# Minibinder variants against a bacterial four-helix bundle protein

The target is a bacterial four-helix bundle protein.

Target sequence: MSVSFESLEVWKAGCRLAVSVTKMMRDCRVFGFRDQMIRAAISIPSNIAEGSERHTSKDFRHFVHIALGSAAELRTQTYIAREAAIISKESAEEWVTDLRSISRMLQSLSDSLSRKPPTVNRKPSS

Starting binder sequence: DEDNGGMTPEQLDQAIIEVTEALEDAQELVEGWADHGLGRAELERLARISIRLIEKLKRMRARLS

Backbone model:
């Protein structure tokens, strides 16, 4: 149950982005900022993979939300890096496009893991 | 209750290929990184997680054969 086609698709997109960020930032002289961007980028696929090893949908969903936070962090860092001329406009546009897609896939995965219970309203909670 | 993710043997074979490629990319970056601190450590973490995922996918695939 923990590994699905949907989770693998977003993991793959996250890995491709992490490799791209790492390659671009390898020669960046702003070492602290570089390291923060690389960490945020790798956190996305890492948390998806770790969540997929959990036994419950709730636990998996927790890691999906960590990955969503990392995607938002990296998107902000990408805008900053573009404005500071640390990365090219072309790379920034590509990464932001990929991050938007990744965030949508992560939200869809989160929704899938939280499934609305079709009969819960019928059952007494007590 | 739980299943193997509903993936066909072909989807699992393709997933194993793609995760293996991601692992190889990470390993090549580590070799070229020359131990530059945190960046190298994060790439090694990605490689370790990818190895575990490959092993899990292979076990799922074996159950379908």
């Amino acid at each position: 149950m923990s590994v699905s086609f949907e989770s693998l698709e977003v993991w793959k997109a996250g890995c491709r982005l992490a490799v791209s960020v790492t390659k671009m930032m390898r020669d960046c002289r702003v070492f602290g900022f570089r390291d923060q961007m690389i960490r945020a980028a790798i956190s996305i696929p890492s948390n998806i993979a770790e969540g997929s090893e959990r036994h419950t949908s709730k636990d998996f969903r927790h890691f999906v939300h960590i990955a969503l936070g990392s995607a938002a962090e990296l998107r902000t860092q990408t805008y900053i890096a573009r404005e500071a001329a640390i990365i090219s406009k072309e790379s920034a546009e590509e990464w932001v496009t990929d991050l938007r897609s990744i965030s949508r896939m992560l939200q869809s995965l989160s929704d899938s893991l939280s499934r609305k219970p079709p009969t819960v309203n019928r059952k007494p909670s007590s | 209750d739980e299943d193997n993710g509903g993936m066909t043997p072909e989807q699992l074979d393709q997933a194993i290929i793609e995760v293996t490629e991601a692992l190889e990319d990470a390993q090549e970056l580590v070799e070229g990184w020359a131990d530059h601190g945190l960046g190298r450590a994060e790439l090694e973490r990605l490689a370790r997680i990818s190895i575990r995922l490959i092993e899990k996918l292979k076990r799922m695939r074996a159950r379908l054969s």

All structures and outcomes described here are computed predictions, and none has been verified by measurement.

## Step 1: R45P

In the model, R45P renders the binder less sticky toward the target. R45, in binder helix 2, only grazes target S46 and E50, yet the proline variant has no reliable bound pose. Proline probably disrupts the helix. The starting design remains the running best.

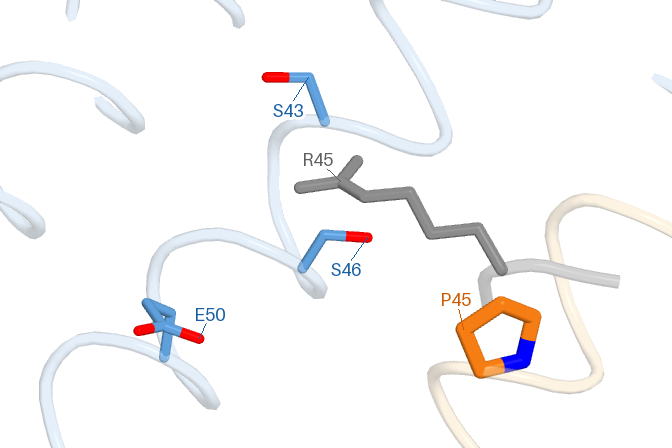
R45P near target S43, S46 and E50, with the old side chain gray, the new one orange and target residues blue. Here and below, any dashes link polar atoms that lie close in one sampled model; the discussion ignores those that don't recur across predictions.

## Step 2: E42T

Predicted affinity class for E42T: unaltered. Glutamate and threonine at this helix 2 position both rest against target I42, so that contact apparently needs no negative charge. The replacement is not kept.

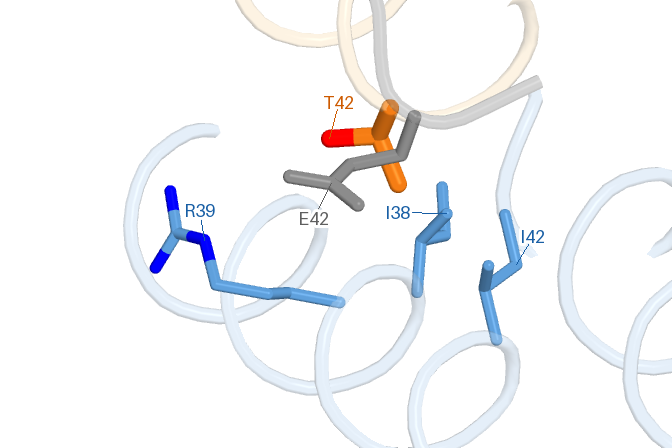
E42T beside target I38, R39 and I42.

## Step 3: L38Q

L38Q is predicted to make binding stronger. In binder helix 2, L38 lies against target D35 and R39, which glutamine only brushes. Elsewhere, binder L57 gains contact with target V3. A polar side chain plausibly suits this charged patch better than a greasy one. This variant becomes the running best.

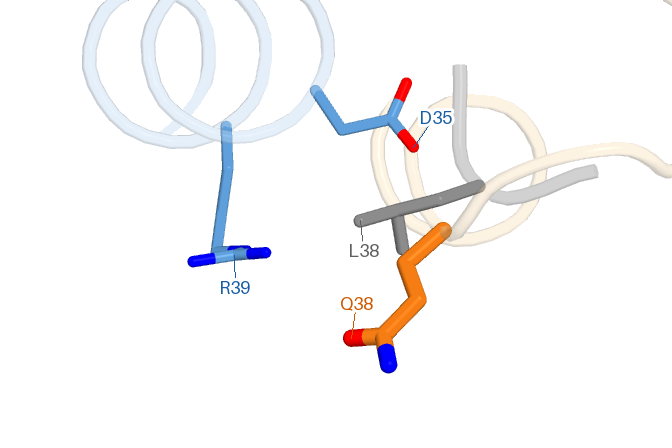
L38Q with target D35 and R39.

## Step 4: E42R

Modeling suggests that, with E42R, the binder loses much of its affinity. Binder E42 sits against target R39 and I42, whereas the arginine variant cannot be placed with confidence. A long, positive side chain may crowd this spot and repel target R39. The binder keeps E42.

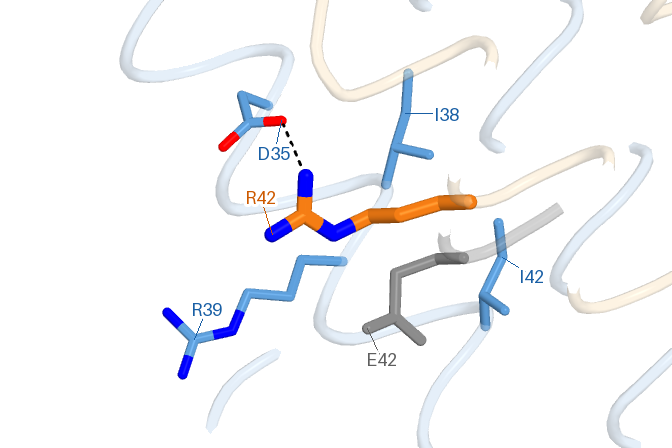
E42R among target D35, I38, R39 and I42.

## Step 5: K56A

As modeled, K56A leaves the binder far less sticky toward the target. K56, in binder helix 2, hydrogen-bonds to the backbone of target M1 and leans on target V3. Alanine gives no dependable pose, probably because it is too short to hold this terminal loop. K56 stays.

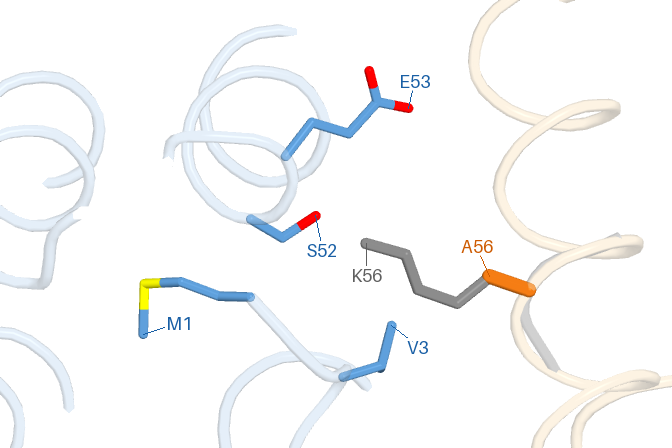
K56A laid onto the earlier design's pose, with target M1, V3, S52 and E53.

## Step 6: G39I

Computed affinity class for G39I: improved. G39, in binder helix 2, scarcely reaches target I38 and I42. Isoleucine settles against target D35 and I38, and binder Q38 gains a hydrogen bond to target R39. The side chain likely fills empty space, and removing glycine may also steady the helix. G39I joins the running best.

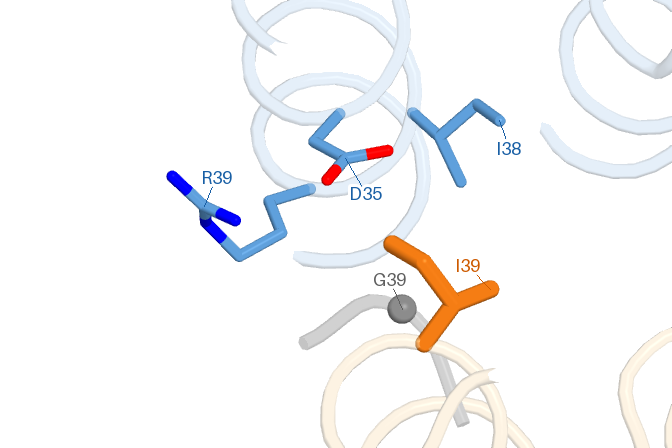
G39I facing target D35, I38 and R39.

## Step 7: K56A

Applied to the updated running best, K56A is again expected to make binding much weaker. Here binder K56 contacts target S2 and V3 and hydrogen-bonds to the M1 backbone. The alanine variant has no trustworthy pose, suggesting that binder I39 cannot make up for losing this anchor. The replacement is dropped.

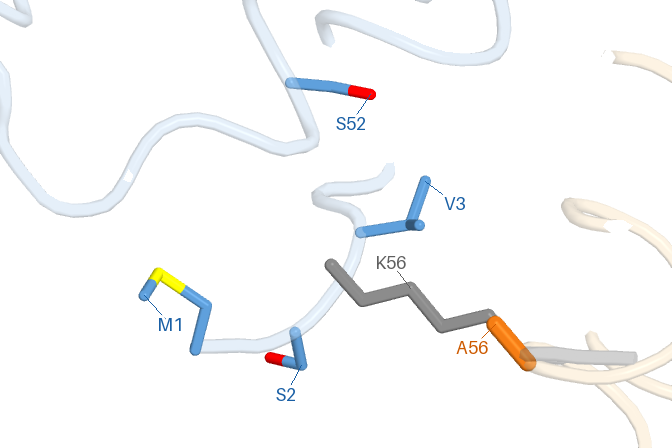
K56A superimposed on the earlier design's pose, with target M1, S2, V3 and S52.

## Step 8: S50Y

Modeling indicates that, upon S50Y, the binder loses a great deal of affinity. S50, in binder helix 2, touches target W11, and tyrosine reaches C15 as well. However, binder Q38 loses its hydrogen bond to target R39, and binder I49 and M60 part from target S46 and V3, respectively. The bulky ring may wedge the surfaces apart. S50 is retained.

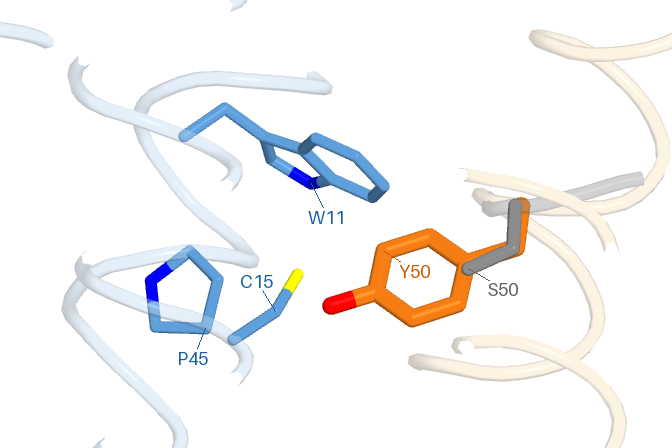
S50Y next to target W11, C15 and P45.

## Step 9: L29F

In the prediction, L29F renders the binder much less sticky. Both side chains at this helix 1 position meet target V19, T22 and K23, although a backbone hydrogen bond between binder E2 and target S2 disappears. The local contacts do not explain so large a drop. The binder keeps L29.

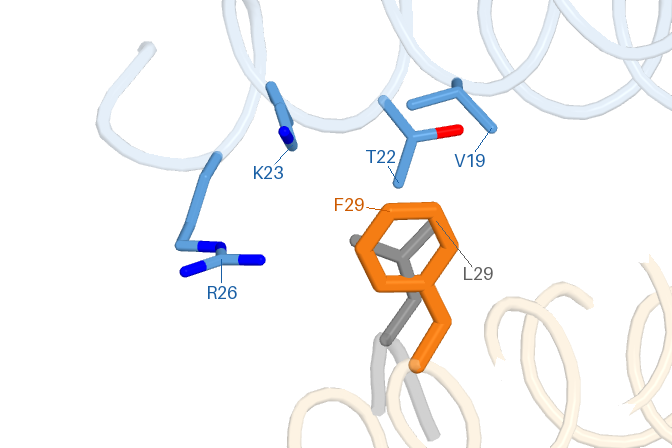
L29F against target V19, T22, K23 and R26.

## Step 10: A22L

Predicted affinity class for A22L: greatly improved. A22, in binder helix 1, touches target W11 and C15, while leucine spans target K12, C15 and R16. It probably fills space along the nonpolar stems of the two basic residues.

Contacts on binder helix 2 also change. Binder L46 gains target C15, binder I49 moves from target S46 to W11, and binder S50 leaves that tryptophan. The salt bridge to target E53 passes from binder R52 to K56. A22L is carried forward.

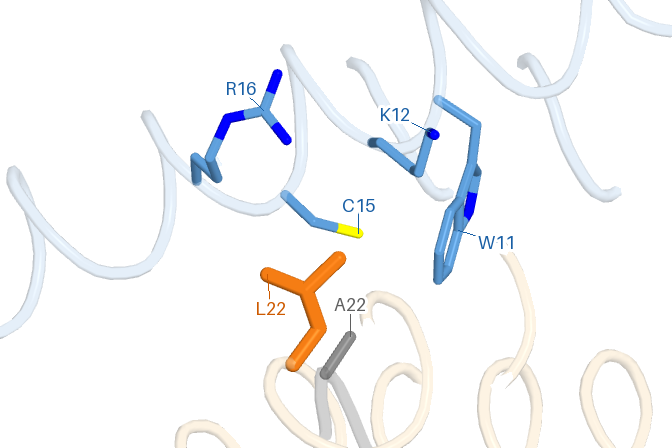
A22L with target W11, K12, C15 and R16.

## Step 11: D1H

D1H is predicted to make binding no different. Neither residue forms a lasting target contact from the binder's N-terminal loop, which likely explains the indifference. The running best is unchanged.

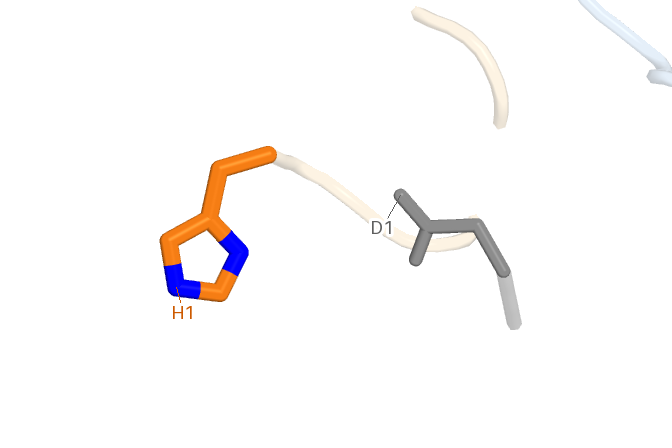
D1H with the old binder laid onto the new pose and no target residue close enough to draw.

## Step 12: L57E

Modeling suggests that affinity falls sharply upon L57E. L57, in binder helix 2, only skims target L8. Glutamate contacts that residue and hydrogen-bonds to target S4, but the pose shifts. Binder helix 1 makes new contacts with target C15, V19 and R26, while binder E18 and L22 stop packing against target K12. The backbone hydrogen bond between binder G5 and target F5 also breaks. The gains apparently fail to offset the displacement, and L57 stays.

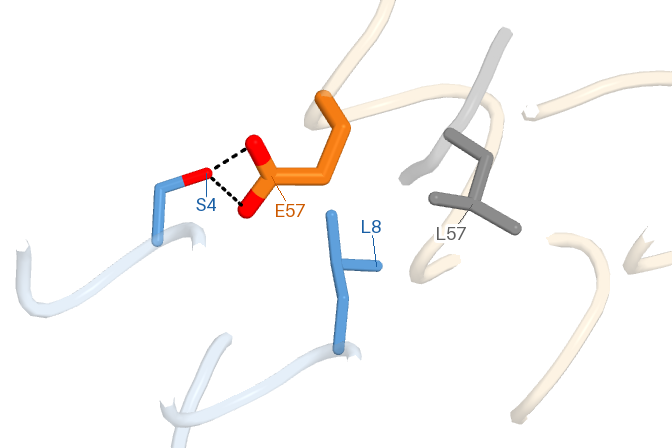
L57E near target S4 and L8, with the old binder laid onto the new pose.

## Step 13: Q38K

In the model, Q38K leaves the binder no more or less sticky. Binder Q38 hydrogen-bonds to target R39, whereas lysine puts a like charge beside it. The hydrogen bond therefore seems dispensable, and solvent may soften the repulsion. The running best keeps Q38.

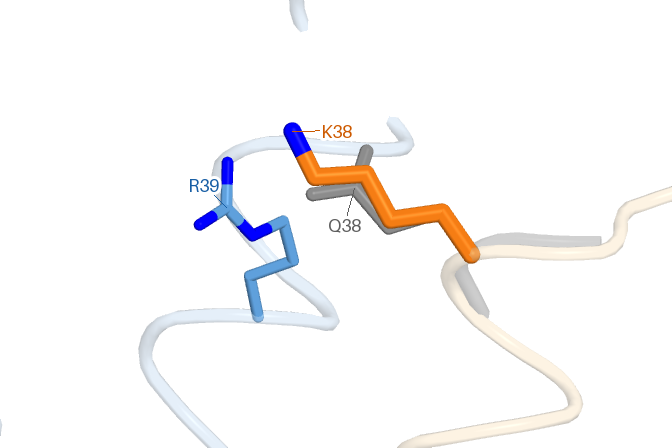
Q38K beside target R39.

## Step 14: L57R

Expected affinity class for L57R: severely compromised. Arginine gives up leucine's light touch on target L8 and finds no steady partner. The pose shifts, bringing binder A15 to target W11 and binder E21 to target V19 and K23. Binder G5 and M7 lose their hold on target F5, and binder E18 loses its salt bridge to target K12. Since either charge fares badly, the nonpolar L57 may help seat the binder. It is retained.

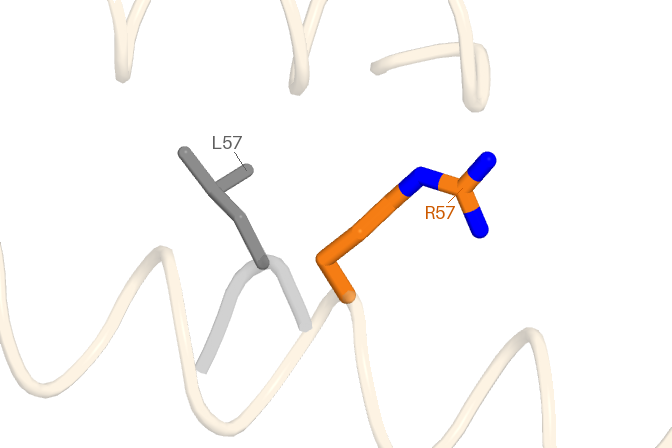
L57R with the old binder overlaid on the new pose and no target residue near enough to show.

## Step 15: I39Y

I39Y is computed to make binding far weaker. Like binder I39, tyrosine lies against target D35 and I38, and it adds a hydrogen bond to D35. However, binder W33 loses target R34, and binder L43 loses target T22. The ring may be too large to fit without disturbing its neighbors. I39 stays.

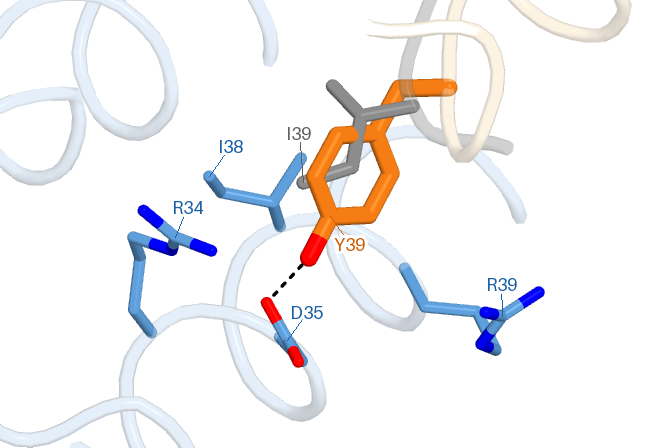
I39Y among target R34, D35, I38 and R39.

## Step 16: L46Q

Modeling suggests that the binder retains its affinity upon L46Q. L46, in binder helix 2, contacts target C15 and P45. Glutamine instead meets target I42 and hydrogen-bonds to target S46, apparently an even trade. The replacement is not adopted.

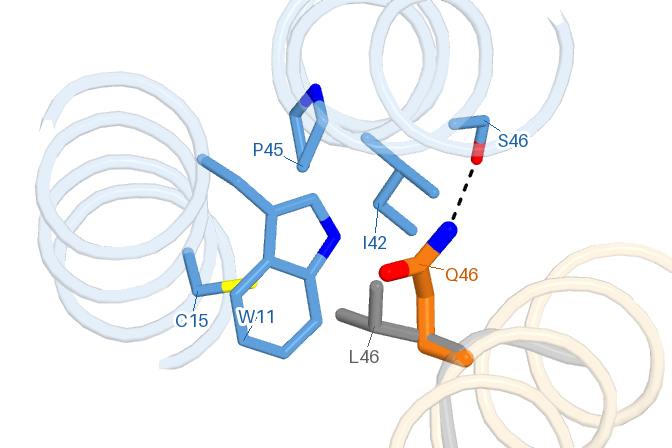
L46Q with target W11, C15, I42, P45 and S46.

## Step 17: L43F

As predicted by the model, L43F leaves the binder about as sticky as before. Both residues reach target T22 and I42 from binder helix 2, so the ring seems to fit without adding anything. The binder keeps L43.

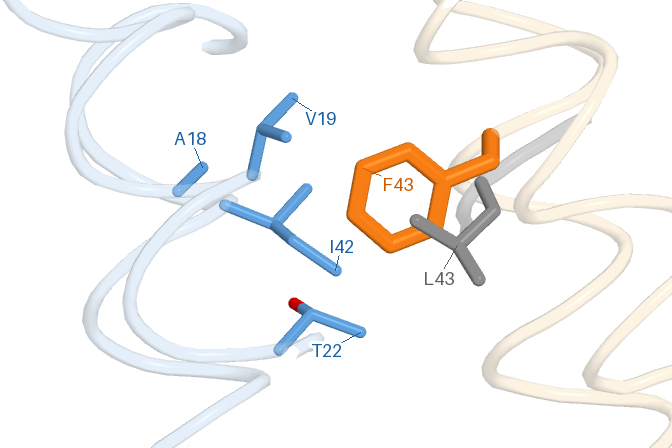
L43F near target A18, V19, T22 and I42.

## Step 18: A26F

Modeled affinity class for A26F: improved. A26, in binder helix 1, has no persistent target contact, while phenylalanine reaches target C15 and V19, probably covering an unused nonpolar patch. Binder G32 gains a backbone hydrogen bond to target R26, and binder E42 forms a salt bridge with target R39. Binder L46 trades target C15 for I42, and binder L43 leaves target T22. A26F is kept.

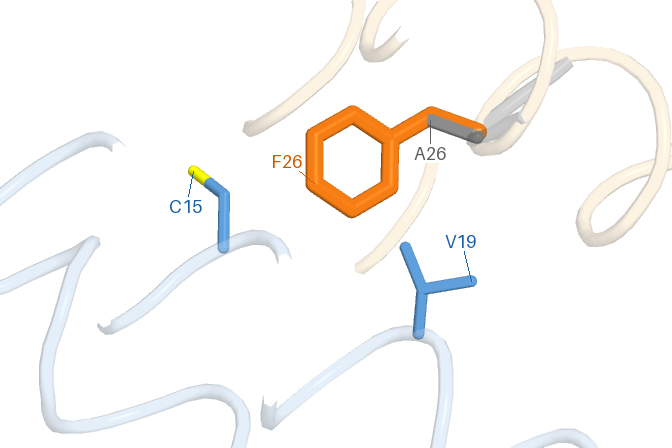
A26F facing target C15 and V19.

## The resulting design

The best design overall is L38Q+G39I+A22L+A26F. It has a confidently modeled interface and is predicted to bind far better than the start.

Final binder sequence: DEDNGGMTPEQLDQAIIEVTELLEDFQELVEGWADHGQIRAELERLARISIRLIEKLKRMRARLS

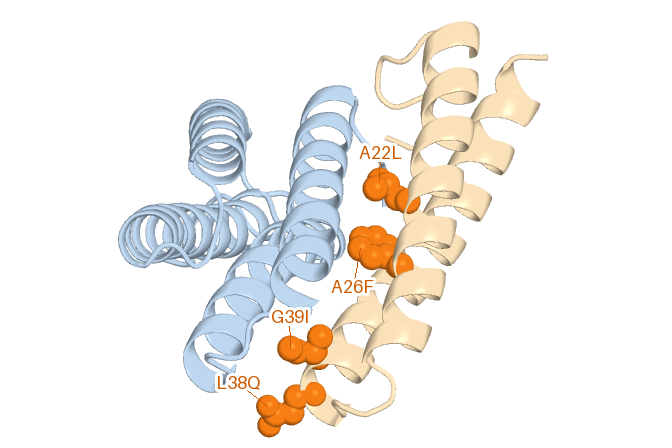
The whole final complex, with the target pale blue, the binder pale orange and the side chains of L38Q+G39I+A22L+A26F as orange spheres.

## What this target wants from a binder

The predictions favor nonpolar side chains sized to the space along the target's helices. On binder helix 1, L22, F26 and L29 cover the target face from K12 to K23, and W33 extends the contact to target R26 and I38. On binder helix 2, I39, L43 and L46 cover target I38, I42 and P45, while I49 and L53 meet target W11. Near the target's N-terminal loop, the favored binder residues are lysine at 56 and leucine at 57.

Other binder positions are more forgiving in the model. Position 38 favors a polar residue, with glutamine and lysine faring alike. Threonine is tolerated at 42, phenylalanine at 43 and glutamine at 46.

The predictions disfavor proline at binder position 45, arginine at 42, alanine at 56 and either charge at 57. They also penalize phenylalanine at 29 and tyrosine at 39 or 50. Extra bulk appears useful where it fills a gap, but a new contact or hydrogen bond can accompany a large predicted loss when the rest of the interface is disturbed.